Researcher: The target is the ribosomal subunit interface protein from Chlorobium phaeobacteroides, possibly just one domain of it: MIANRNNELNQYAEAIIRDLLDRFSERITRVEIHLSDENSDNKSGIDDKRCLIEVRLVSHQPIVSTHQAATIEQAIDGAAKIMVHTLDSTISRLDKYD

The starting nanobody, numbered sequentially along the chain, is: QVQLQESGGGLVQAGGSLRLSCAASGNISSSMAMGWYRQAPGKEREFVAGIHRKYTLYADSVKGRFTISRDNAKNTVYLQMNSLKPEDTAVYYCAAVDFSRDLDYWGQGTQVTVSS

Backbone model:
Amino acid sequence: MIANRNNELNQYAEAIIRDLLDRFSERITRVEIHLSDENSDNKSGIDDKRCLIEVRLVSHQPIVSTHQAATIEQAIDGAAKIMVHTLDSTISRLDKYD
Amino acid sequence: QVQLQESGGGLVQAGGSLRLSCAASGNISSSMAMGWYRQAPGKEREFVAGIHRKYTLYADSVKGRFTISRDNAKNTVYLQMNSLKPEDTAVYYCAAVDFSRDLDYWGQGTQVTVSS
Repeated sequence: MIANRNNELNQYAEAIIRDLLDRFSERITRVEIHLSDENSDNKSGIDDKRCLIEVRLVSHQPIVSTHQAATIEQAIDGAAKIMVHTLDSTISRLDKYD
Repeated sequence: QVQLQESGGGLVQAGGSLRLSCAASGNISSSMAMGWYRQAPGKEREFVAGIHRKYTLYADSVKGRFTISRDNAKNTVYLQMNSLKPEDTAVYYCAAVDFSRDLDYWGQGTQVTVSS
């Protein structure tokens, strides 16, 4: 039913995100994913599906990405791409600053 | 580069079944999510089903009727479509998403027509 759909969606999204972040795994201590599949109380959002990803790192404050889209699948896609880009930049800076 | 080629579309009566195939070639990775989208005349393209590793996701409109599966040895994704309805009529597209390179790959599409 509705609970089963949310669990299925979370498992799918988590599998995608964990594979994407695998090459960062030695720096990551926690990954959280938050999905919202409606936003009818907010008139500003024609794209009313939202995905938020929070990644906690070993020696850095948490990094967050968010994306809103017309479908939940597009929201996941956008947030994941933003997160990978941000991690590449952040971890490269941590490894090579100075 | 990834190339995707759909097959298995056609004309079918309501209540019937079809199986779509999407053969992938090129630099395919098991970490890529693959799936099916569809676009009916005059409508936006919509998600139908996705598969990543062992996990699957379905649009509510097809859940219980469609089944996505993957044969990694053949780099092929299948969409088994049962209990077809006229509203399932659309061009069906295979997609593969490489999140690490911000690249989406699309097939050319295969027409599915369900007559009442």

Modeller: All structures and effects on binding here come from prediction, not from laboratory measurement.

Researcher: The first round is Y55K, in the binder's CDR2. What happens?

Modeller: It ranks lower than the starting design. An aromatic ring gives way to a flexible, positively charged chain, but neither version settles into a credible position on the target, so contacts cannot explain the drop. The starting design remains the incumbent.

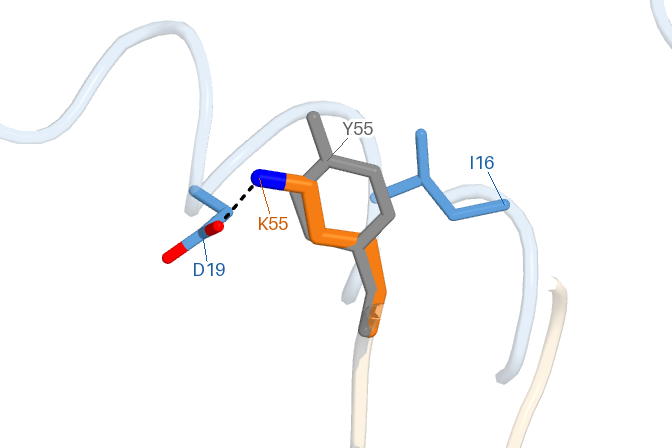
Y55K near target Ile16 and Asp19, with the old binder laid onto the new pose; the old side chain is gray, the new one orange and target residues blue. These views use one predicted model apiece and draw its polar contacts as dashes; only those that persist from model to model count as bonds in the text.

Researcher: What about D104L, in CDR3?

Modeller: The predicted effect is negative. Leucine replaces an acidic group with a hydrophobic one, and the binder's placement stays too uncertain to say why that hurts. Asp104 stays.

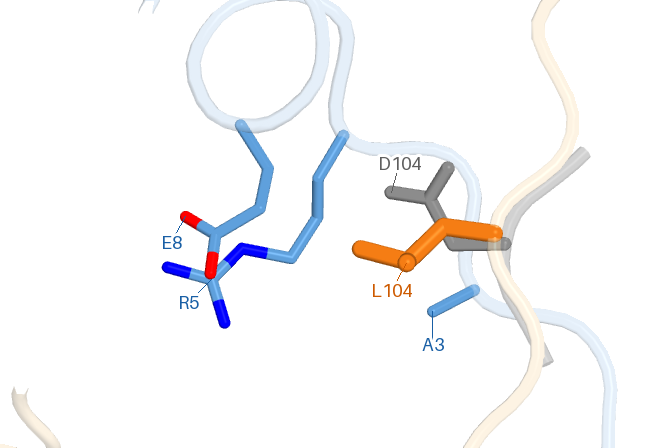
D104L with target Ala3, Arg5 and Glu8, the old binder laid onto the new pose.

Researcher: And L57Y, back in CDR2?

Modeller: That underperforms the starting design in silico. Tyrosine offers a broader surface and a hydroxyl, yet there is no dependable complex to interpret with either residue. Leu57 is retained.

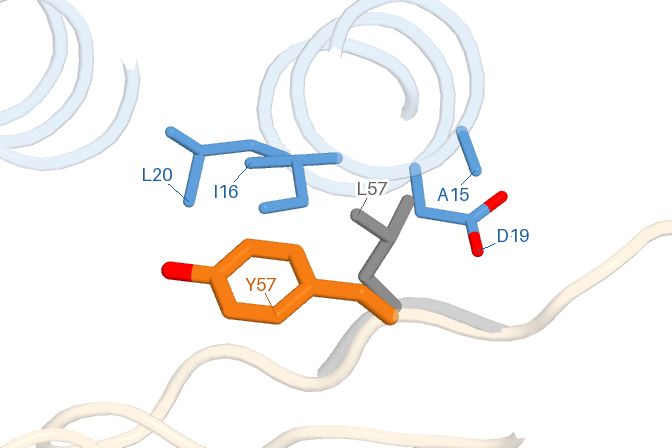
L57Y with target Ala15, Ile16, Asp19 and Leu20, the old binder laid onto the new pose.

Researcher: How does A33R, in CDR1, fare?

Modeller: It ranks higher and becomes the incumbent. With alanine the binder had no reliable placement, and now it has one. Arg33 forms salt bridges with the target's Glu73 and Asp77, hydrogen-bonds to Tyr12, and lies against Tyr12, Ile16 and Glu73. These residues belong to helices that put hydrophobic and acidic side chains next to each other. Arginine plausibly suits that mixture because its long stem can cover nonpolar surface while its charged tip reaches the acids.

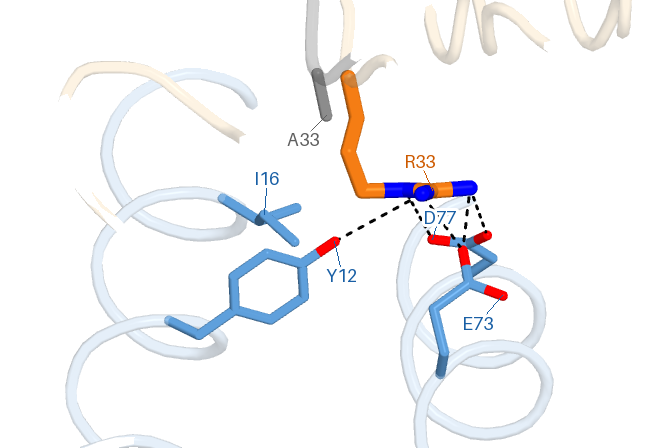
A33R with target Tyr12, Ile16, Glu73 and Asp77.

Researcher: What does R33F do at that same position?

Modeller: It ranks far lower, and the binder's placement becomes uncertain again. Phenylalanine is large and could in principle cover the target's Tyr12 and Ile16, but it cannot supply arginine's hydrogen bond or salt bridges. Since neither alanine nor phenylalanine gives a defined complex, charge and hydrogen bonding seem to matter more here than bulk. Arg33 carries forward.

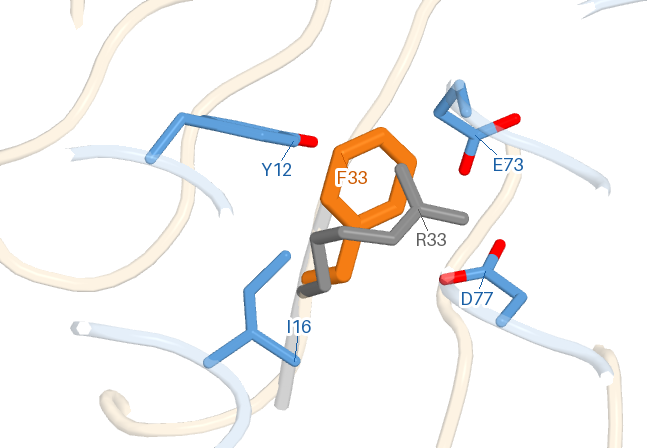
R33F with target Tyr12, Ile16, Glu73 and Asp77, the variant laid onto the earlier design's pose.

Researcher: Next is Y55F, in CDR2.

Modeller: The predicted effect is essentially neutral. The binder's Tyr55 rests against the target's Gln11, Tyr12 and Ala15, and phenylalanine meets the same residues. That suggests the ring makes the contact and the hydroxyl adds little. The incumbent keeps its tyrosine.

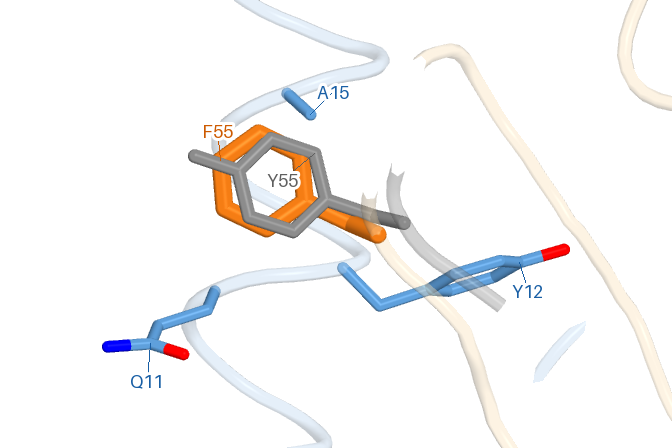
Y55F with target Gln11, Tyr12 and Ala15.

Researcher: What comes of G50L, also in CDR2?

Modeller: It outperforms the incumbent in silico and takes its place. Glycine, having no side chain, only grazes the target's Tyr12, whereas leucine sits against both Tyr12 and Glu73. The binder's Arg33 gives up its close packing with Ile16 and Glu73 along the way. Filling the space beside the target's tyrosine with a hydrophobic group apparently outweighs that loss.

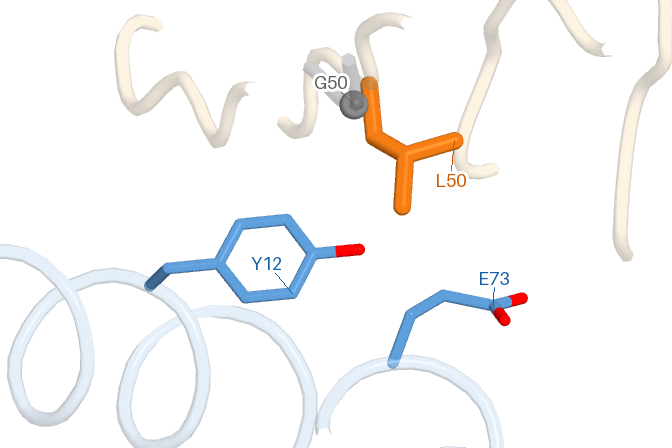
G50L with target Tyr12 and Glu73.

Researcher: And F99Q, in CDR3?

Modeller: The predicted effect is strongly negative. The binder's Phe99 nestles against the target's Ile16, Leu20, Asp77 and Lys81, and with glutamine there is no longer a trustworthy pose at all. A polar amide is probably a poor replacement for a ring covering exposed isoleucine and leucine. Phe99 stays.

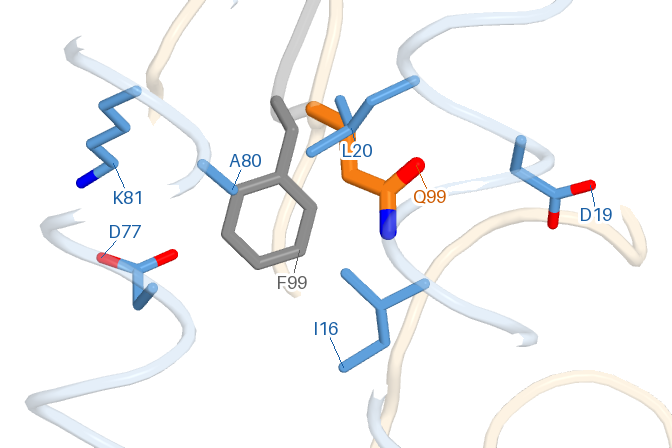
F99Q with target Ile16, Asp19, Leu20, Asp77, Ala80 and Lys81.

Researcher: This round combines H52Y in CDR2 with V97R in CDR3. What is the result?

Modeller: The pair ranks far higher, and both substitutions enter the incumbent. His52 already lies along the target's Ala15, Ile16 and Asp19 and hydrogen-bonds to Asp19. Tyrosine preserves all of that and extends to Tyr12. At binder position 97, valine brushes the target's Lys81, while arginine makes light contact with Asp77. Wider aromatic coverage could help, as could a positive charge near an acid, but the substitutions arrive together, so neither can be given the credit alone.

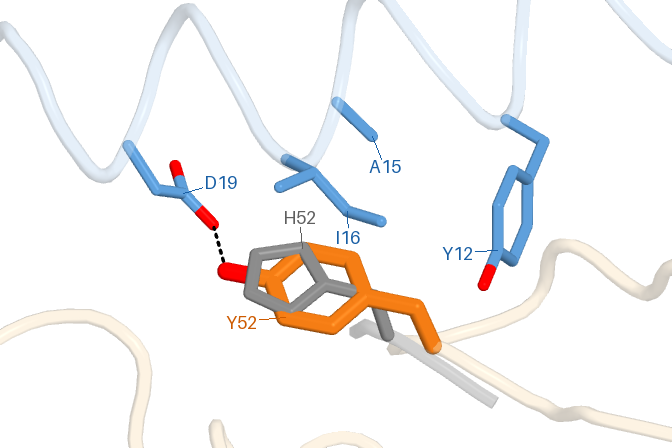
H52Y with target Tyr12, Ala15, Ile16 and Asp19.

Researcher: How about I51L, in CDR2?

Modeller: It ranks lower, so Ile51 is kept. The isoleucine has no consistent contact with the target, and leucine only skims Tyr12. Elsewhere, the binder's Leu57 loses its packing with target Glu73, and its Asp102 loses packing with target Lys81. The effect may be indirect: moving the side chain's branch point could shift the neighbouring residues that do face the target.

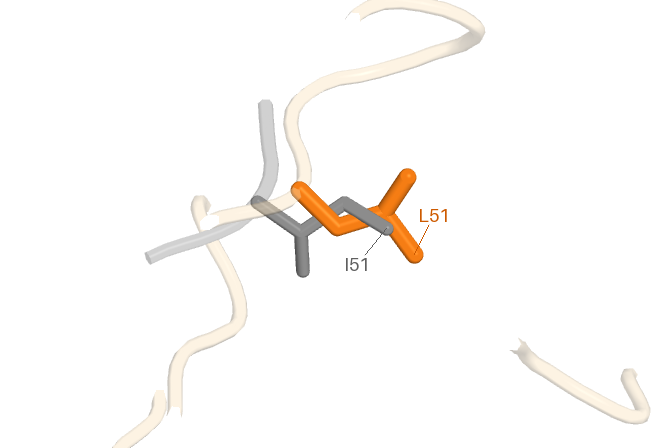
I51L, with no target residue near enough to be drawn.

Researcher: What does F99Q do now that the incumbent has Tyr52 and Arg97?

Modeller: It underperforms in silico by a wide margin and is set aside. This time a pose survives, showing what changes. Phenylalanine covers the target's Ile16, Leu20 and Asp77, but glutamine holds only Leu20. The binder's Arg33 picks up contact with Ile16 and a salt bridge to Glu73, and its Leu57 reaches target Glu8. However, Arg33 loses its hydrogen bond to Tyr12, and the framework's Tyr37 loses both its hydrogen bond and its packing with Glu73. The ring seems to steady the interface well beyond its own patch.

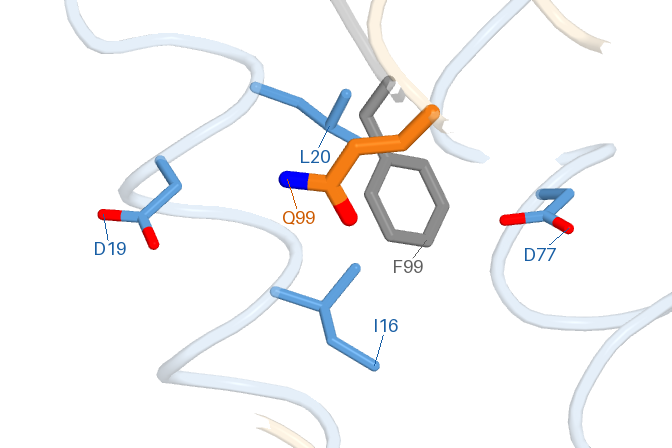
F99Q with target Ile16, Asp19, Leu20 and Asp77.

Researcher: And Y55K together with F99Q?

Modeller: The combination ranks lower than the incumbent, and neither substitution is adopted. Lys55 still meets the target's Gln11 and Tyr12 but misses Ala15, and Gln99 again keeps only Leu20. The binder's Arg33 and Leu57 gain the same contacts as in the previous round, while framework Tyr37 loses its packing with Glu73, and framework Phe47 leaves Thr71 and Glu73. The drop is smaller than with F99Q alone, so lysine cannot be blamed for extra damage here. The contacts do not clearly explain that difference.

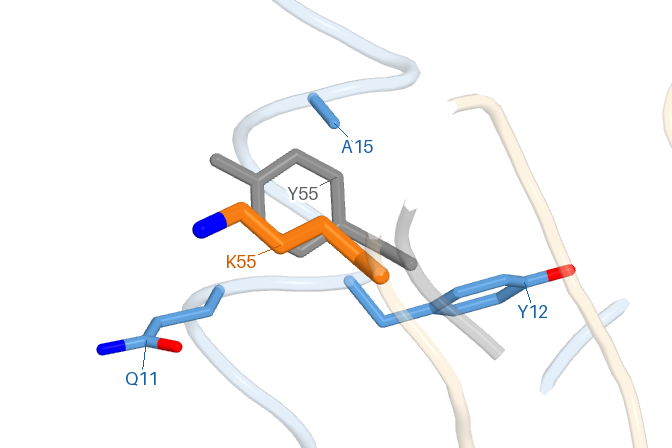
Y55K with target Gln11, Tyr12 and Ala15.

Researcher: What is the effect of D104S, in CDR3?

Modeller: Strongly negative, according to the prediction, so Asp104 remains. Neither aspartate nor serine makes lasting contact with the target. The binder's Arg33 gains a salt bridge to Glu73 and its Leu57 slips off that residue, which hardly accounts for so large a fall. Since leucine at 104 also ranks lower, the aspartate may help hold CDR3 in shape, though that is only an inference.

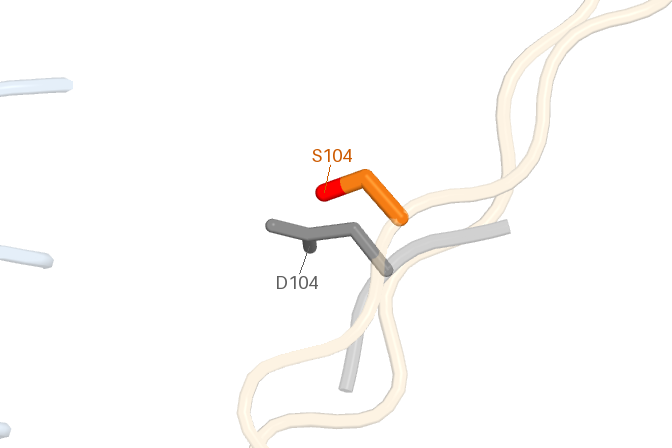
D104S, with no target residue near enough to be drawn.

Researcher: How does S100Y, in the same loop, compare?

Modeller: It ranks about level with the incumbent, which keeps Ser100. Serine just reaches the target's Leu20, while tyrosine leans against it and hydrogen-bonds to the backbone of Asp19. The binder's Arg97 also forms a salt bridge with Asp77. These additions look favorable, and the contacts leave it unexplained why they bring no clear gain.

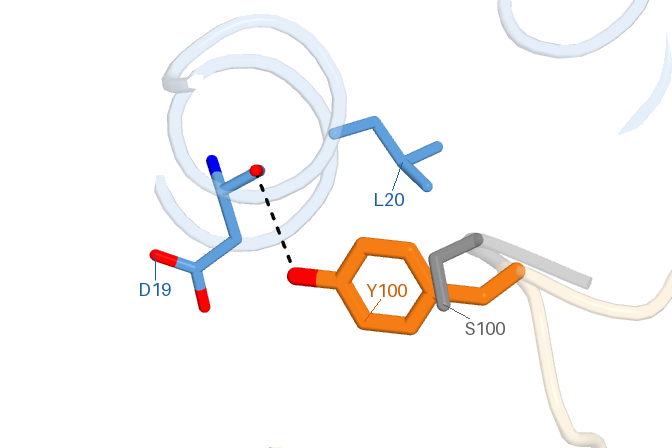
S100Y with target Asp19 and Leu20.

Researcher: What about R97N, also in CDR3?

Modeller: It ranks far lower, and Arg97 stays. Arginine has only a light touch on the target's Asp77, and the shorter, neutral asparagine has no regular target contact. The binder's Asp102 loses its packing with Lys81, although Arg33 gains packing with Tyr12 and a salt bridge to Glu73. Arg97 may contribute through attraction to the acidic helix or by supporting its own loop. This shows that the position matters, but because asparagine is not the original valine, it does not divide up the earlier gain between H52Y and V97R.

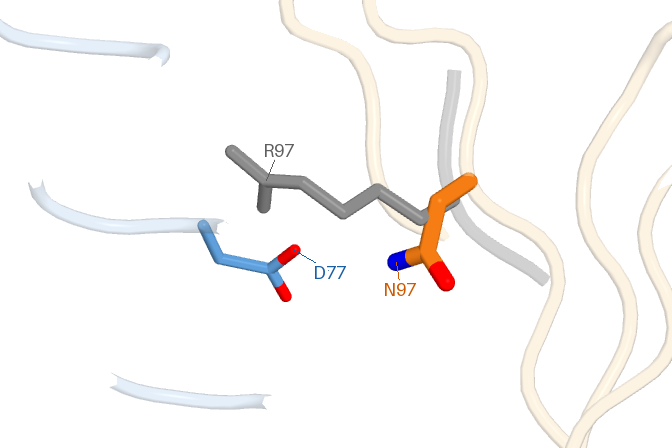
R97N with target Asp77.

Researcher: And F99H?

Modeller: Histidine underperforms phenylalanine in silico and is not adopted. It keeps contact with the target's Ile16 and Leu20, and swaps packing against Asp77 for a hydrogen bond to it. Binder residues Arg33, Leu57 and Arg97 gain contact with Tyr12, Glu8 and Asp77 respectively, but Tyr52 loses its packing with Asp19 and Leu57 with Glu73. The penalty is milder than for glutamine alone, consistent with a flat ring being useful here and a nonpolar ring being better still.

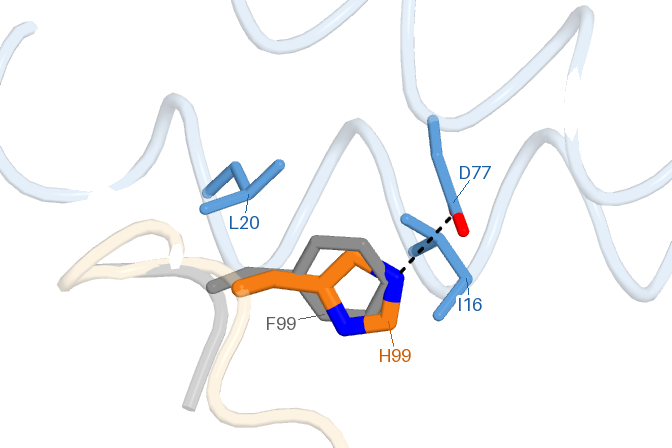
F99H with target Ile16, Leu20 and Asp77.

Researcher: Which design comes out best overall?

Modeller: The one carrying A33R, G50L, H52Y and V97R. It ranks far higher than the start, and its predicted interface is moderately confident. Its sequence is: QVQLQESGGGLVQAGGSLRLSCAASGNISSSMRMGWYRQAPGKEREFVALIYRKYTLYADSVKGRFTISRDNAKNTVYLQMNSLKPEDTAVYYCAARDFSRDLDYWGQGTQVTVSS

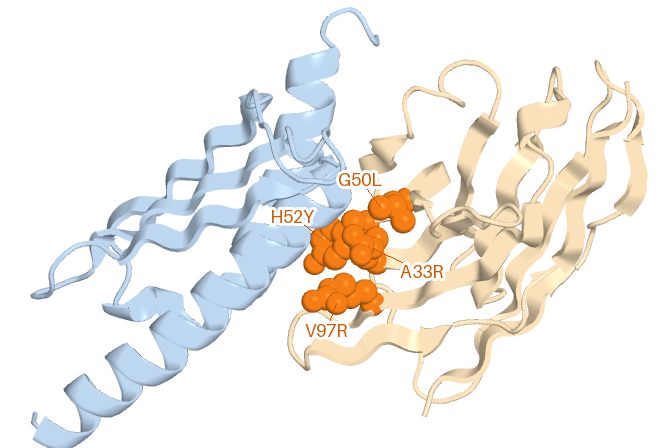
The whole final complex, with the target pale blue, the binder pale orange and side chains that differ from the start as orange spheres.

Researcher: So what does this target want from a binder?

Modeller: The predictions favor covering its helical surface at Tyr12, Ala15, Ile16 and Leu20 with hydrophobic or aromatic side chains, while meeting the nearby acids with positive charges and hydrogen-bond donors. On the binder, that means arginine at 33 for Tyr12 and Asp77, leucine at 50 for Tyr12 and Glu73, and phenylalanine at 99 for Ile16 and Leu20. Tyrosine at 52 and arginine at 97 are favored as a pair, and either tyrosine or phenylalanine serves at 55.

Other modelled contacts are not individually tested. Binder Arg53 pairs with target Asp19, and binder Asp102 with target Lys81. The binder's Tyr37, Phe47 and Leu57 gather around Glu73, while its Lys63 sits near the like-charged target Arg5, a possible liability.

The predictions argue against polar replacements for Phe99, against losing the arginine at 33 or 97, and against changing Ile51 or Asp104 merely because they make no steady contact with the target.